# Designing a minibinder for archaeal archease

Target, the protein archease from Archaea: MAPWVNFQPWQQTPAPLGAGSFPTSCKHLFTFPCLQYLMPERYEIIDHTADIAIRTSGSNLNQAFENAAYALFDTMCDASTVRPLKVKKVEIESEDMEQLLVDWLSRLLFICDVDDMLYSEFEVTITGTTLKATMKGEKLDADRHQLKTDIKAITYHMLEVNTDTNTVQVLFDI

Starting binder: DFIELLILLFRARENVSNVKSLREIKERFKKLDESTKDPEKLRLIYEVYQEAKRIYKARQEAQQ

Predicted starting complex, target first:
């Protein structure tokens, strides 16, 4: 009898980059996410069907995880309206980097839900597979914070942590 | 681990049966979260929390 976390496989499989499918030419520039890699964005949505997949990057892995947290809250509301007024500190230890990303975002979902808080600033320090973070946000205000998407869970679908490129990606179950 | 999961699931169902508000569920699970740093227990707590919320909301809808 499997635990509930054993979600069924989702066949959202945009594999646009097979070994022979990525030309060095610019002919796919407008539809291929390489233009998005050249822009200074915190994250990009790479799949938007029944669920939401995100990919984030940074100048280091800490920043990639910070940007993933920002993407999480920007999915749930307009994160730019969240004032960084109250401080919360968290510490997370996991078995590997991929699990750490899931545990990081899952902890944030839990904290914001039980505290009725939204967060917009994140300072992450990763040592091995331990993550320490300071987060800043404020009490949820239904009139000022435009709630968008309810996220049910962080999944293991499309889960990747690339320490060479400081890029992470993950799918949210909505 | 597995035994702990069963205990938490059983307690989540009992907590919901006697709970009068969603706020009370949140407070109980916040205390559970604060009681451990073990990542496997924390994942279980978050899973059971979502189940407890689902059960509570289903009961609210059923009673009208």
């Amino acid at each position: 009898m499997a635990p509930w976390v054993n979600f069924q496989p989702w066949q959202q499989t945009p594999a646009p980059l097979g070994a022979g499918s990525f030309p060095t030419s610019c002919k796919h520039l407008f539809t291929f996410p390489c233009l998005q890699y050249l822009m200074p964005e915190r994250y990009e949505i790479i799949d938007h069907t029944a669920d939401i997949a995100i990919r984030t990057s940074g100048s280091n892995l800490n920043q990639a995880f910070e940007n993933a947290a920002y993407a999480l809250f920007d999915t749930m509301c307009d994160a730019s309206t969240v004032r960084p007024l109250k401080v919360k500190k968290v510490e997370i230890e996991s078995e590997d980097m991929e699990q750490l990303l899931v545990d990081w975002l899952s902890r944030l979902l839990f904290i914001c839900d039980v505290d009725d808080m939204l967060y917009s600033e994140f300072e992450v320090t990763i040592t091995g597979t331990t993550l320490k973070a300071t987060m800043k946000g404020e009490k949820l205000d239904a009139d000022r914070h435009q709630l968008k998407t309810d996220i049910k869970a962080i999944t293991y679908h499309m889960l990747e942590v690339n320490t060479d490129t400081n890029t992470v990606q993950v799918l949210f179950d909505i | 681990d597995f035994i702990e999961l069963l205990i938490l699931l059983f307690r989540a169902r009992e907590n919901v049966s006697n709970v009068k508000s969603l706020r009370e569920i949140k407070e109980r699970f916040k205390k559970l979260d604060e009681s451990t740093k073990d990542p496997e227990k924390l994942r279980l707590i978050y899973e059971v929390y979502q189940e407890a919320k689902r059960i509570y909301k289903a009961r609210q809808e059923a009673q009208q």

Every structure and outcome here comes from computation, and no affinity has been measured.

## Candidate 1

Are the binder edits Arg43 to Tyr and Glu47 to Gly tolerated without loss of affinity?

Result: No, predicted affinity falls sharply, and no reliable pose emerges. Arg43, on helix 3, forms salt bridges with target Glu95 and Asp103 and lies against Gln99. Tyrosine lacks its charge, a likely cost, though glycine may also weaken the helix. The starting binder remains the current lead.

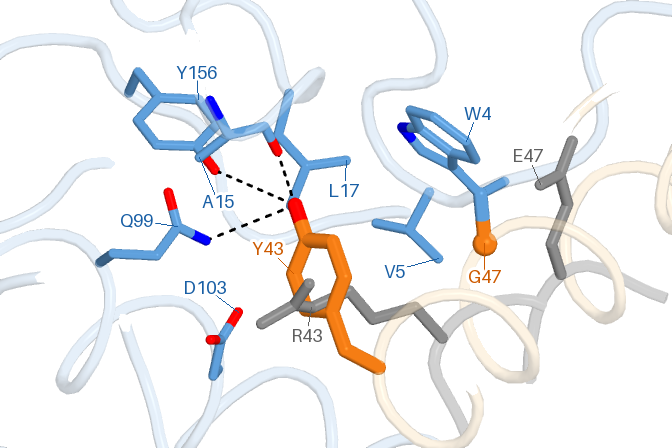
Arg43 to Tyr and Glu47 to Gly, with target residues including Gln99, Asp103 and Tyr156 (old side chains gray, new orange, target blue). Throughout, dashed lines are the polar contacts of just the one model drawn; the text follows the consensus of the predictions, so the two can differ.

## Candidate 2

Do Arg43 to Met, Tyr49 to Phe and Lys53 to Leu rate as positive, negative or null?

Result: Strongly negative for predicted affinity, with no dependable pose. The edits remove Arg43's charge and the groups through which Tyr49 hydrogen-bonds and Lys53 pairs with target Asp113. Hydrophobic replacements probably suit these acidic partners poorly.

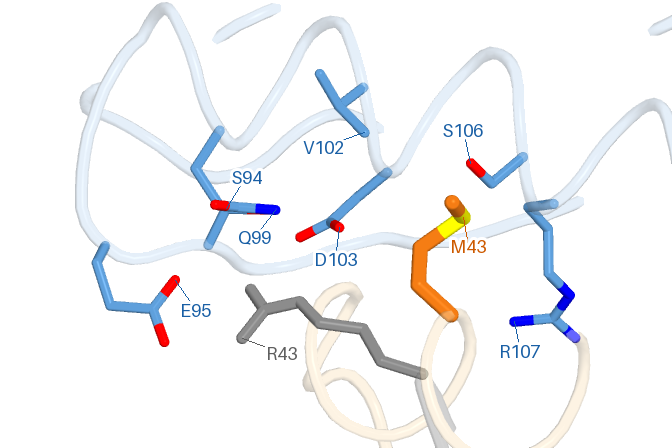
Arg43 to Met, laid onto the earlier pose, near target Glu95, Gln99 and Asp103.

## Candidate 3

Can Asp33 to Asn and Tyr49 to Phe be regarded as beneficial?

Result: No, they are computed to be inconsequential. Asn33 gives up a salt bridge to target Arg107 but still touches Phe110. Phe49 loses the hydrogen bond to target Asp113 while covering Phe110, Asp113 and Val114 as before. Both polar links seem dispensable.

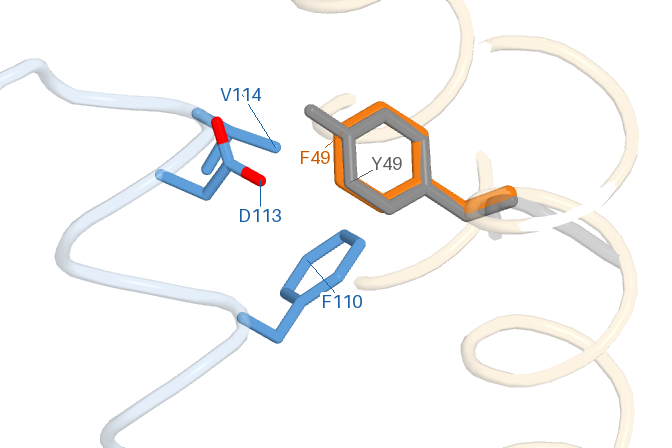
Tyr49 to Phe beside target Phe110, Asp113 and Val114.

## Candidate 4

Does affinity survive Arg13 to Leu, Leu42 to Lys and Gln50 to Arg?

Result: Yes, predicted affinity even improves, making this the current lead. The contacts offer little explanation. Leu13 stays off the interface, Lys42 brings like charge near target Arg107, and Arg50 only grazes target Lys152 and Ala153. The binder shifts, separating its Tyr46 from Arg107.

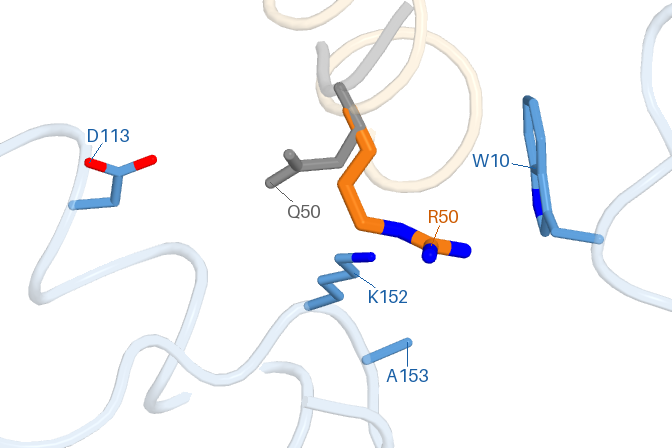
Gln50 to Arg near target Asp113, Lys152 and Ala153.

## Candidate 5

Are Phe10 to Val, Lys26 to Arg and Lys53 to Tyr positive, negative or null?

Result: Very negative, by prediction. Arg26, on helix 2, keeps most of lysine's contacts, but in the shifted pose neither it nor Tyr53 forms a salt bridge with target Asp113. That loss plausibly hurts. Position 10 lies outside the interface.

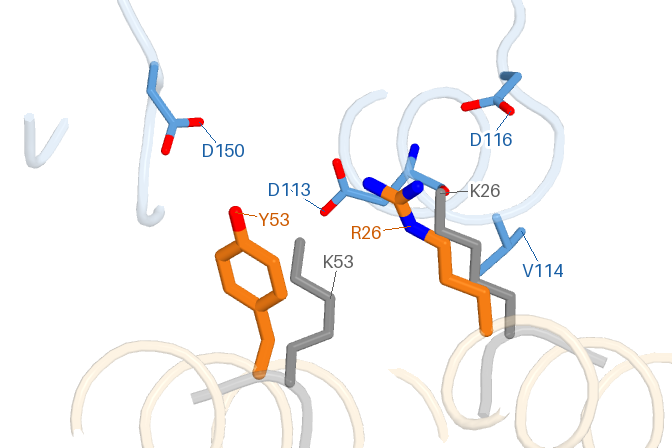
Lys26 to Arg and Lys53 to Tyr near target Asp113, Val114 and Asp116.

## Candidate 6

Do Val48 to Thr and Arg54 to Asp benefit engagement of the target?

Result: Yes, modelled binding improves, and this becomes the current lead. Neither helix 3 position holds a target contact, so the effect is probably indirect. As the pose shifts, binder Tyr46 regains its packing and hydrogen bond with target Arg107, while binder Asp33 loses its salt bridge there. Arg50 settles against target Ala153.

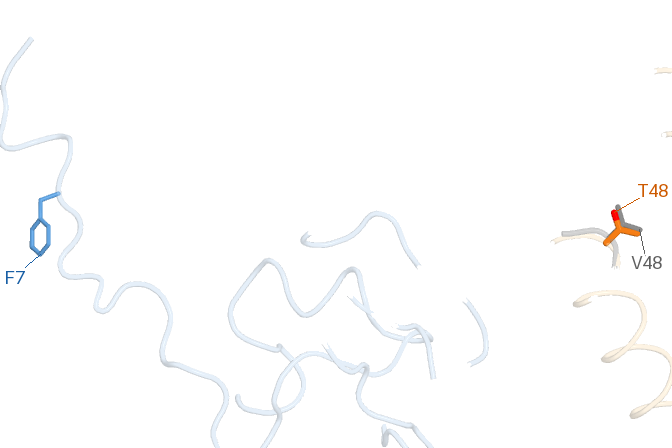
Val48 to Thr, with target Phe7.

## Candidate 7

Are Phe29 to Leu and Arg43 to Met tolerated?

Result: No, expected affinity drops steeply, and the pose becomes uncertain. Leucine replaces a ring that rests on target Phe110, while methionine cannot pair with target Glu95 or Asp103. Either could contribute.

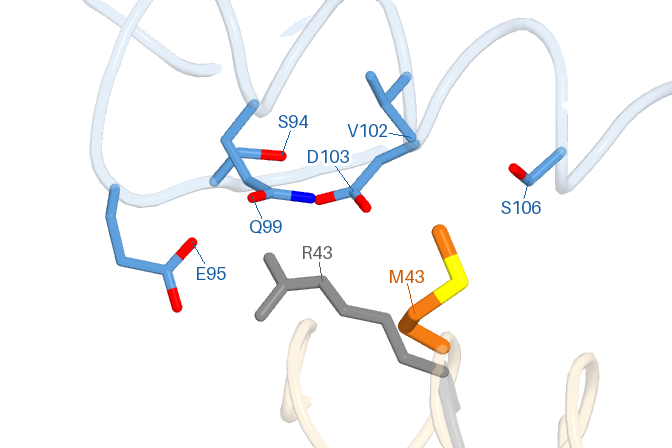
Arg43 to Met, placed on the earlier pose, with target Glu95, Gln99 and Asp103.

## Candidate 8

How do Glu51 to Arg and Gln60 to Glu rate for affinity?

Result: Null, most likely, as the prediction hardly moves. Neither position engages the target before or after, which may explain why the charge changes matter so little.

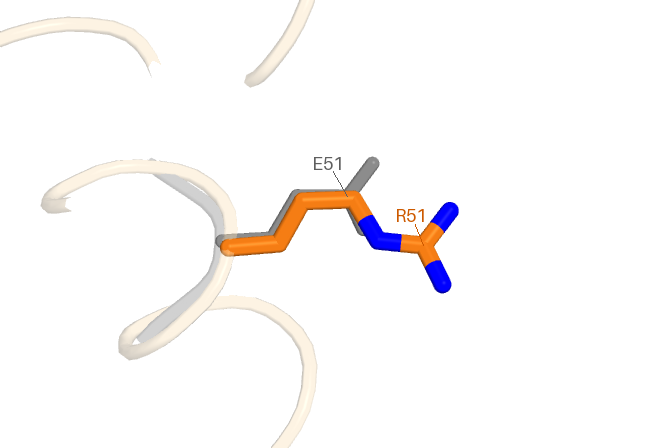
Glu51 to Arg, with no target residue close enough to draw.

## Candidate 9

Are Arg23 to Gln and Glu51 to Arg beneficial?

Result: No, predicted binding is about the same. Gln23 just brushes target Val114 and Asp116, apparently too lightly to help, and Arg51 finds no partner.

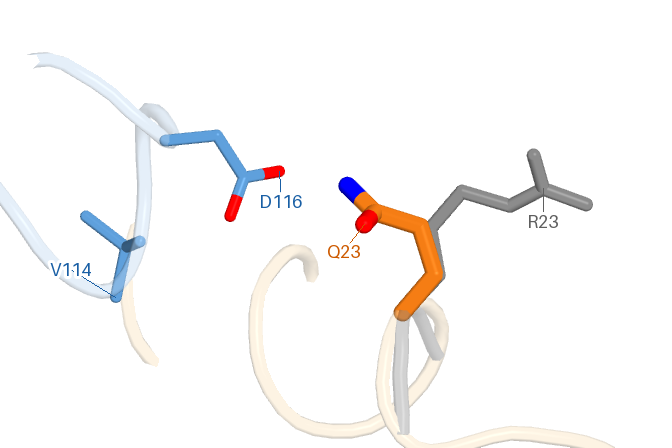
Arg23 to Gln near target Val114 and Asp116, with the old binder laid onto the new pose.

## Candidate 10

Are Glu27 to Asp and Glu51 to Arg tolerated?

Result: Yes, with computed affinity essentially unchanged. Both sit off the interface. A shift restores binder Asp33's salt bridge to target Arg107, but removes Tyr46's hydrogen bond to that residue and Arg50's packing on target Ala153. These changes may offset one another.

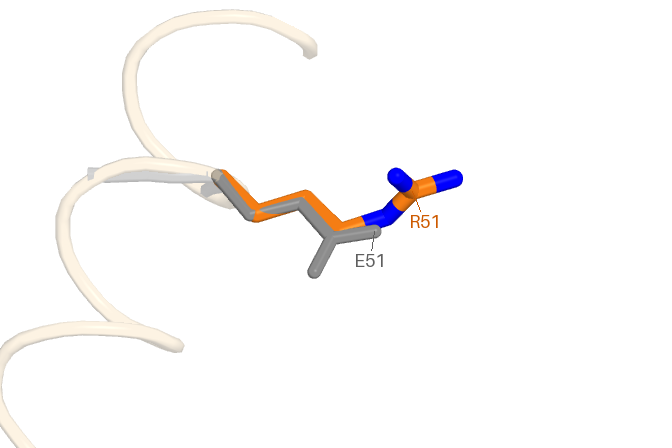
Glu51 to Arg, with the old binder laid onto the new pose and no target residue nearby.

## Candidate 11

Do Glu40 to Ser, Lys42 to Arg and Tyr46 to Pro rate as positive, negative or null?

Result: Negative for predicted affinity. Ser40 removes a like charge near target Glu95, and Arg42 gains a backbone hydrogen bond with target Arg107. Pro46 still touches target Ser106, Arg107 and Phe110, but loses tyrosine's hydrogen bond and may distort helix 3. Binder Arg43 also lets go of Glu95 and Gln99, another possible cost.

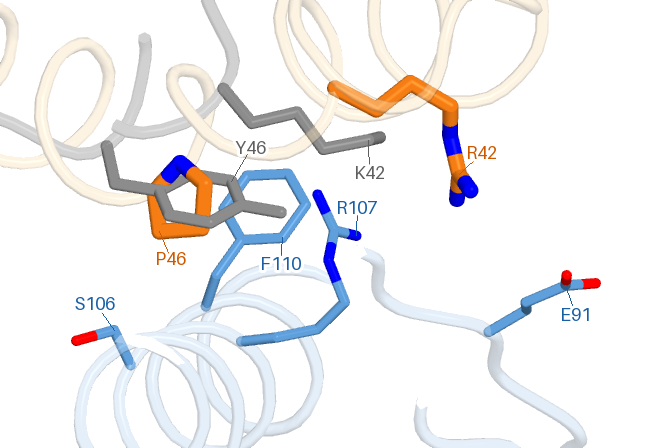
Tyr46 to Pro and Lys42 to Arg beside target Ser106, Arg107 and Phe110.

## Candidate 12

Do Glu40 to Trp, Arg43 to Lys and Tyr49 to Val help engage the target?

Result: No, they are predicted to be highly detrimental. In the shifted pose, Lys43 forms neither of arginine's salt bridges, suggesting that charge alone is insufficient. The smaller Val49 reaches target Trp4 but loses Val114 and the hydrogen bond to Asp113. Binder Lys26 loses its Asp113 salt bridge, and Trp40 finds no partner.

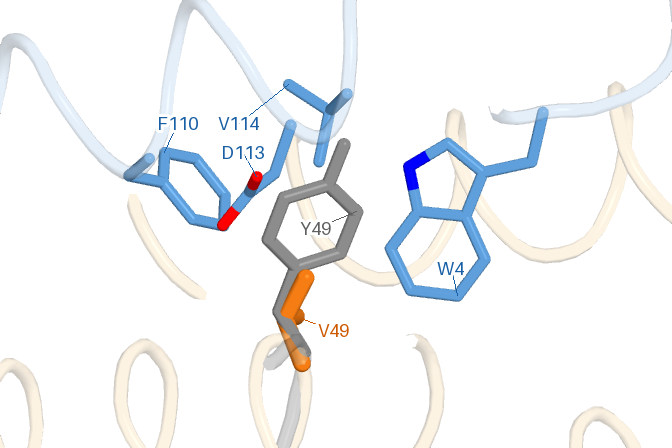
Tyr49 to Val near target Trp4, Phe110, Asp113 and Val114, with the old binder laid onto the new pose.

## Candidate 13

Can the binder take Lys42 to Arg, Arg43 to Lys and Tyr46 to Phe without losing affinity?

Result: No, the modelled loss is large. Arg42 behaves like the lysine it replaces. Lys43 pairs with target Asp103 but misses Glu95 and Gln99, perhaps for lack of arginine's reach. Phe46 trades its contacts with target Arg107 for packing on Leu109, which may add to the loss.

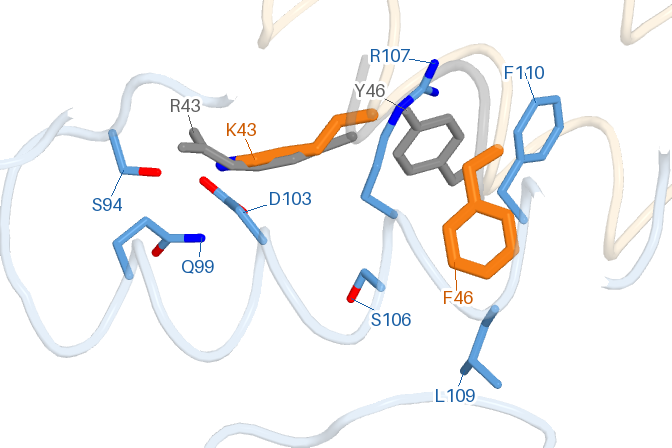
Tyr46 to Phe and Arg43 to Lys near target Asp103, Arg107, Leu109 and Phe110.

## Candidate 14

Are Lys30 to Tyr, Tyr46 to Phe and Lys53 to Arg positive, negative or null?

Result: Heavily negative in the prediction. Tyr30 swaps a salt bridge with target Asp115 for packing on Val114, and Phe46 again leaves target Arg107. These losses may outweigh new salt bridges, including Arg53 reaching target Asp150 as well as Asp113.

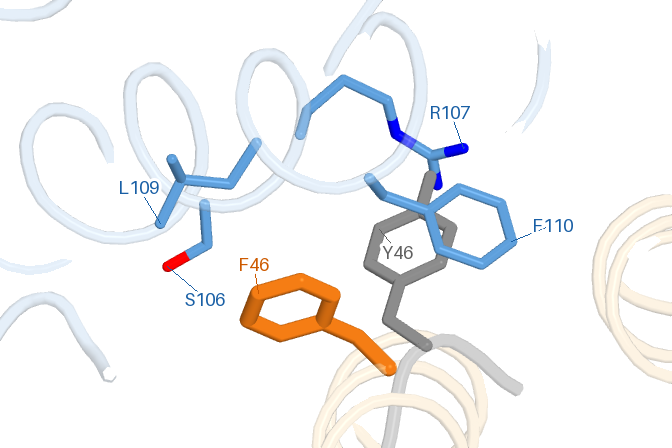
Tyr46 to Phe among target Ser106, Arg107, Leu109 and Phe110.

## Candidate 15

Can Glu51 to Arg and Lys57 to Leu be counted as beneficial?

Result: No, expected affinity barely changes. Neither makes steady target contact. The binder shifts, bringing its Ile45 onto target Phe110 and moving Arg50 from target Ala153 to the Ile151 backbone, with no apparent net gain.

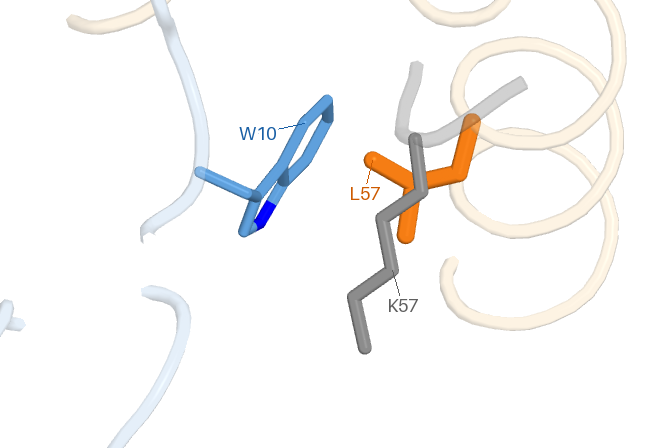
Lys57 to Leu near target Trp10, with the old binder laid onto the new pose.

## Candidate 16

Are Lys42 to Leu, Arg43 to Phe and Lys53 to Glu tolerated?

Result: No, predicted affinity plunges, and no trustworthy pose is found. Phenylalanine cannot supply Arg43's salt bridges, and Glu53 would probably repel target Asp113. Leu42 merely restores the starting residue.

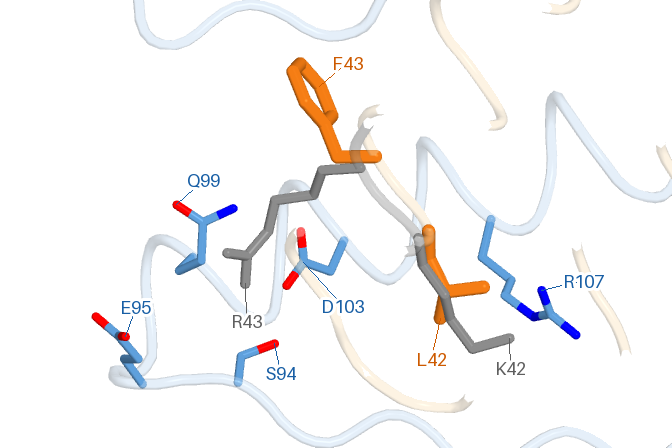
Arg43 to Phe and Lys42 to Leu near target Glu95, Asp103 and Arg107.

## Candidate 17

Where do Pro39 to Lys, Arg43 to Asn and Tyr49 to Phe fall: positive, negative or null?

Result: Strongly negative, as computed. Lys39 gains a salt bridge with target Asp103 and a hydrogen bond to the Glu93 backbone, but the short Asn43 contacts nothing steadily. Binder Phe29 and Tyr46 lose target Phe110 and Arg107, respectively. Since candidate 3 tolerates Phe49, losing Arg43 is the likelier cause.

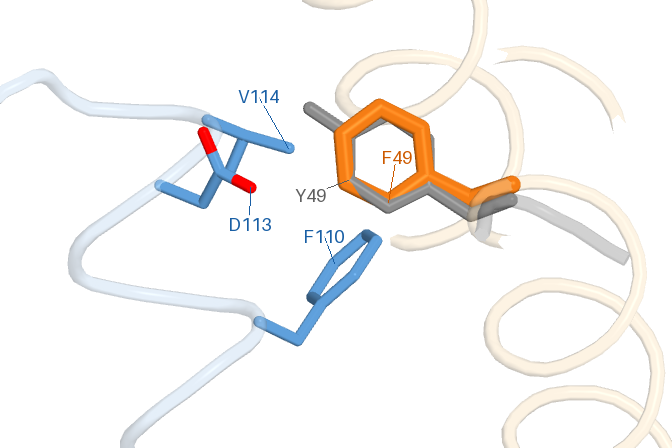
Tyr49 to Phe against target Phe110, Asp113 and Val114.

## What this target wants

Candidate 6 is the best design, predicted to bind far better than the start. It carries Arg13 to Leu, Leu42 to Lys, Val48 to Thr, Gln50 to Arg and Arg54 to Asp, none tested alone.

Final sequence: DFIELLILLFRALENVSNVKSLREIKERFKKLDESTKDPEKKRLIYETYREAKDIYKARQEAQQ

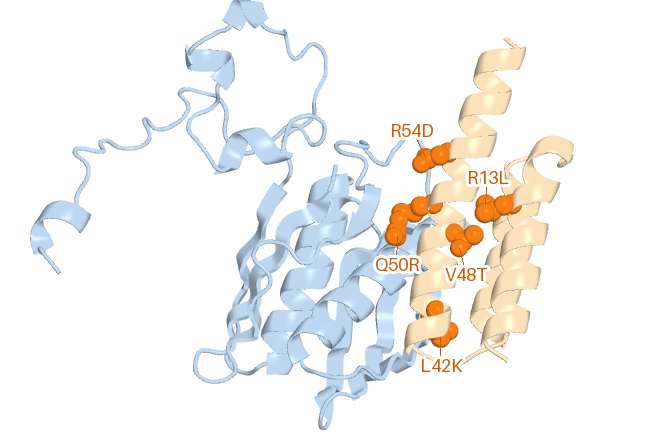
The final complex, with the target pale blue, the binder pale orange and side chains that differ from the start as orange spheres.

The predictions favor an aromatic center flanked by positive charges. Binder Phe29, Tyr46 and Tyr49 surround target Phe110. Position 49 appears to need its ring more than its hydroxyl, while tyrosine, able to hydrogen-bond with target Arg107, looks safest at 46.

On one flank, the predictions favor arginine at 43, facing target Glu95 and Asp103. Every candidate replacing it fares far worse, even with lysine, although other edits always accompany the change. On the other flank, they favor Lys26 against target Asp113 and Asp116, Lys30 against Asp115, and Lys53 against Asp113.

They argue against removing these charges, shrinking the aromatic residues or putting proline at 46. Edits away from the interface often leave predicted binding unchanged, though some appear to help by adjusting how the binder sits.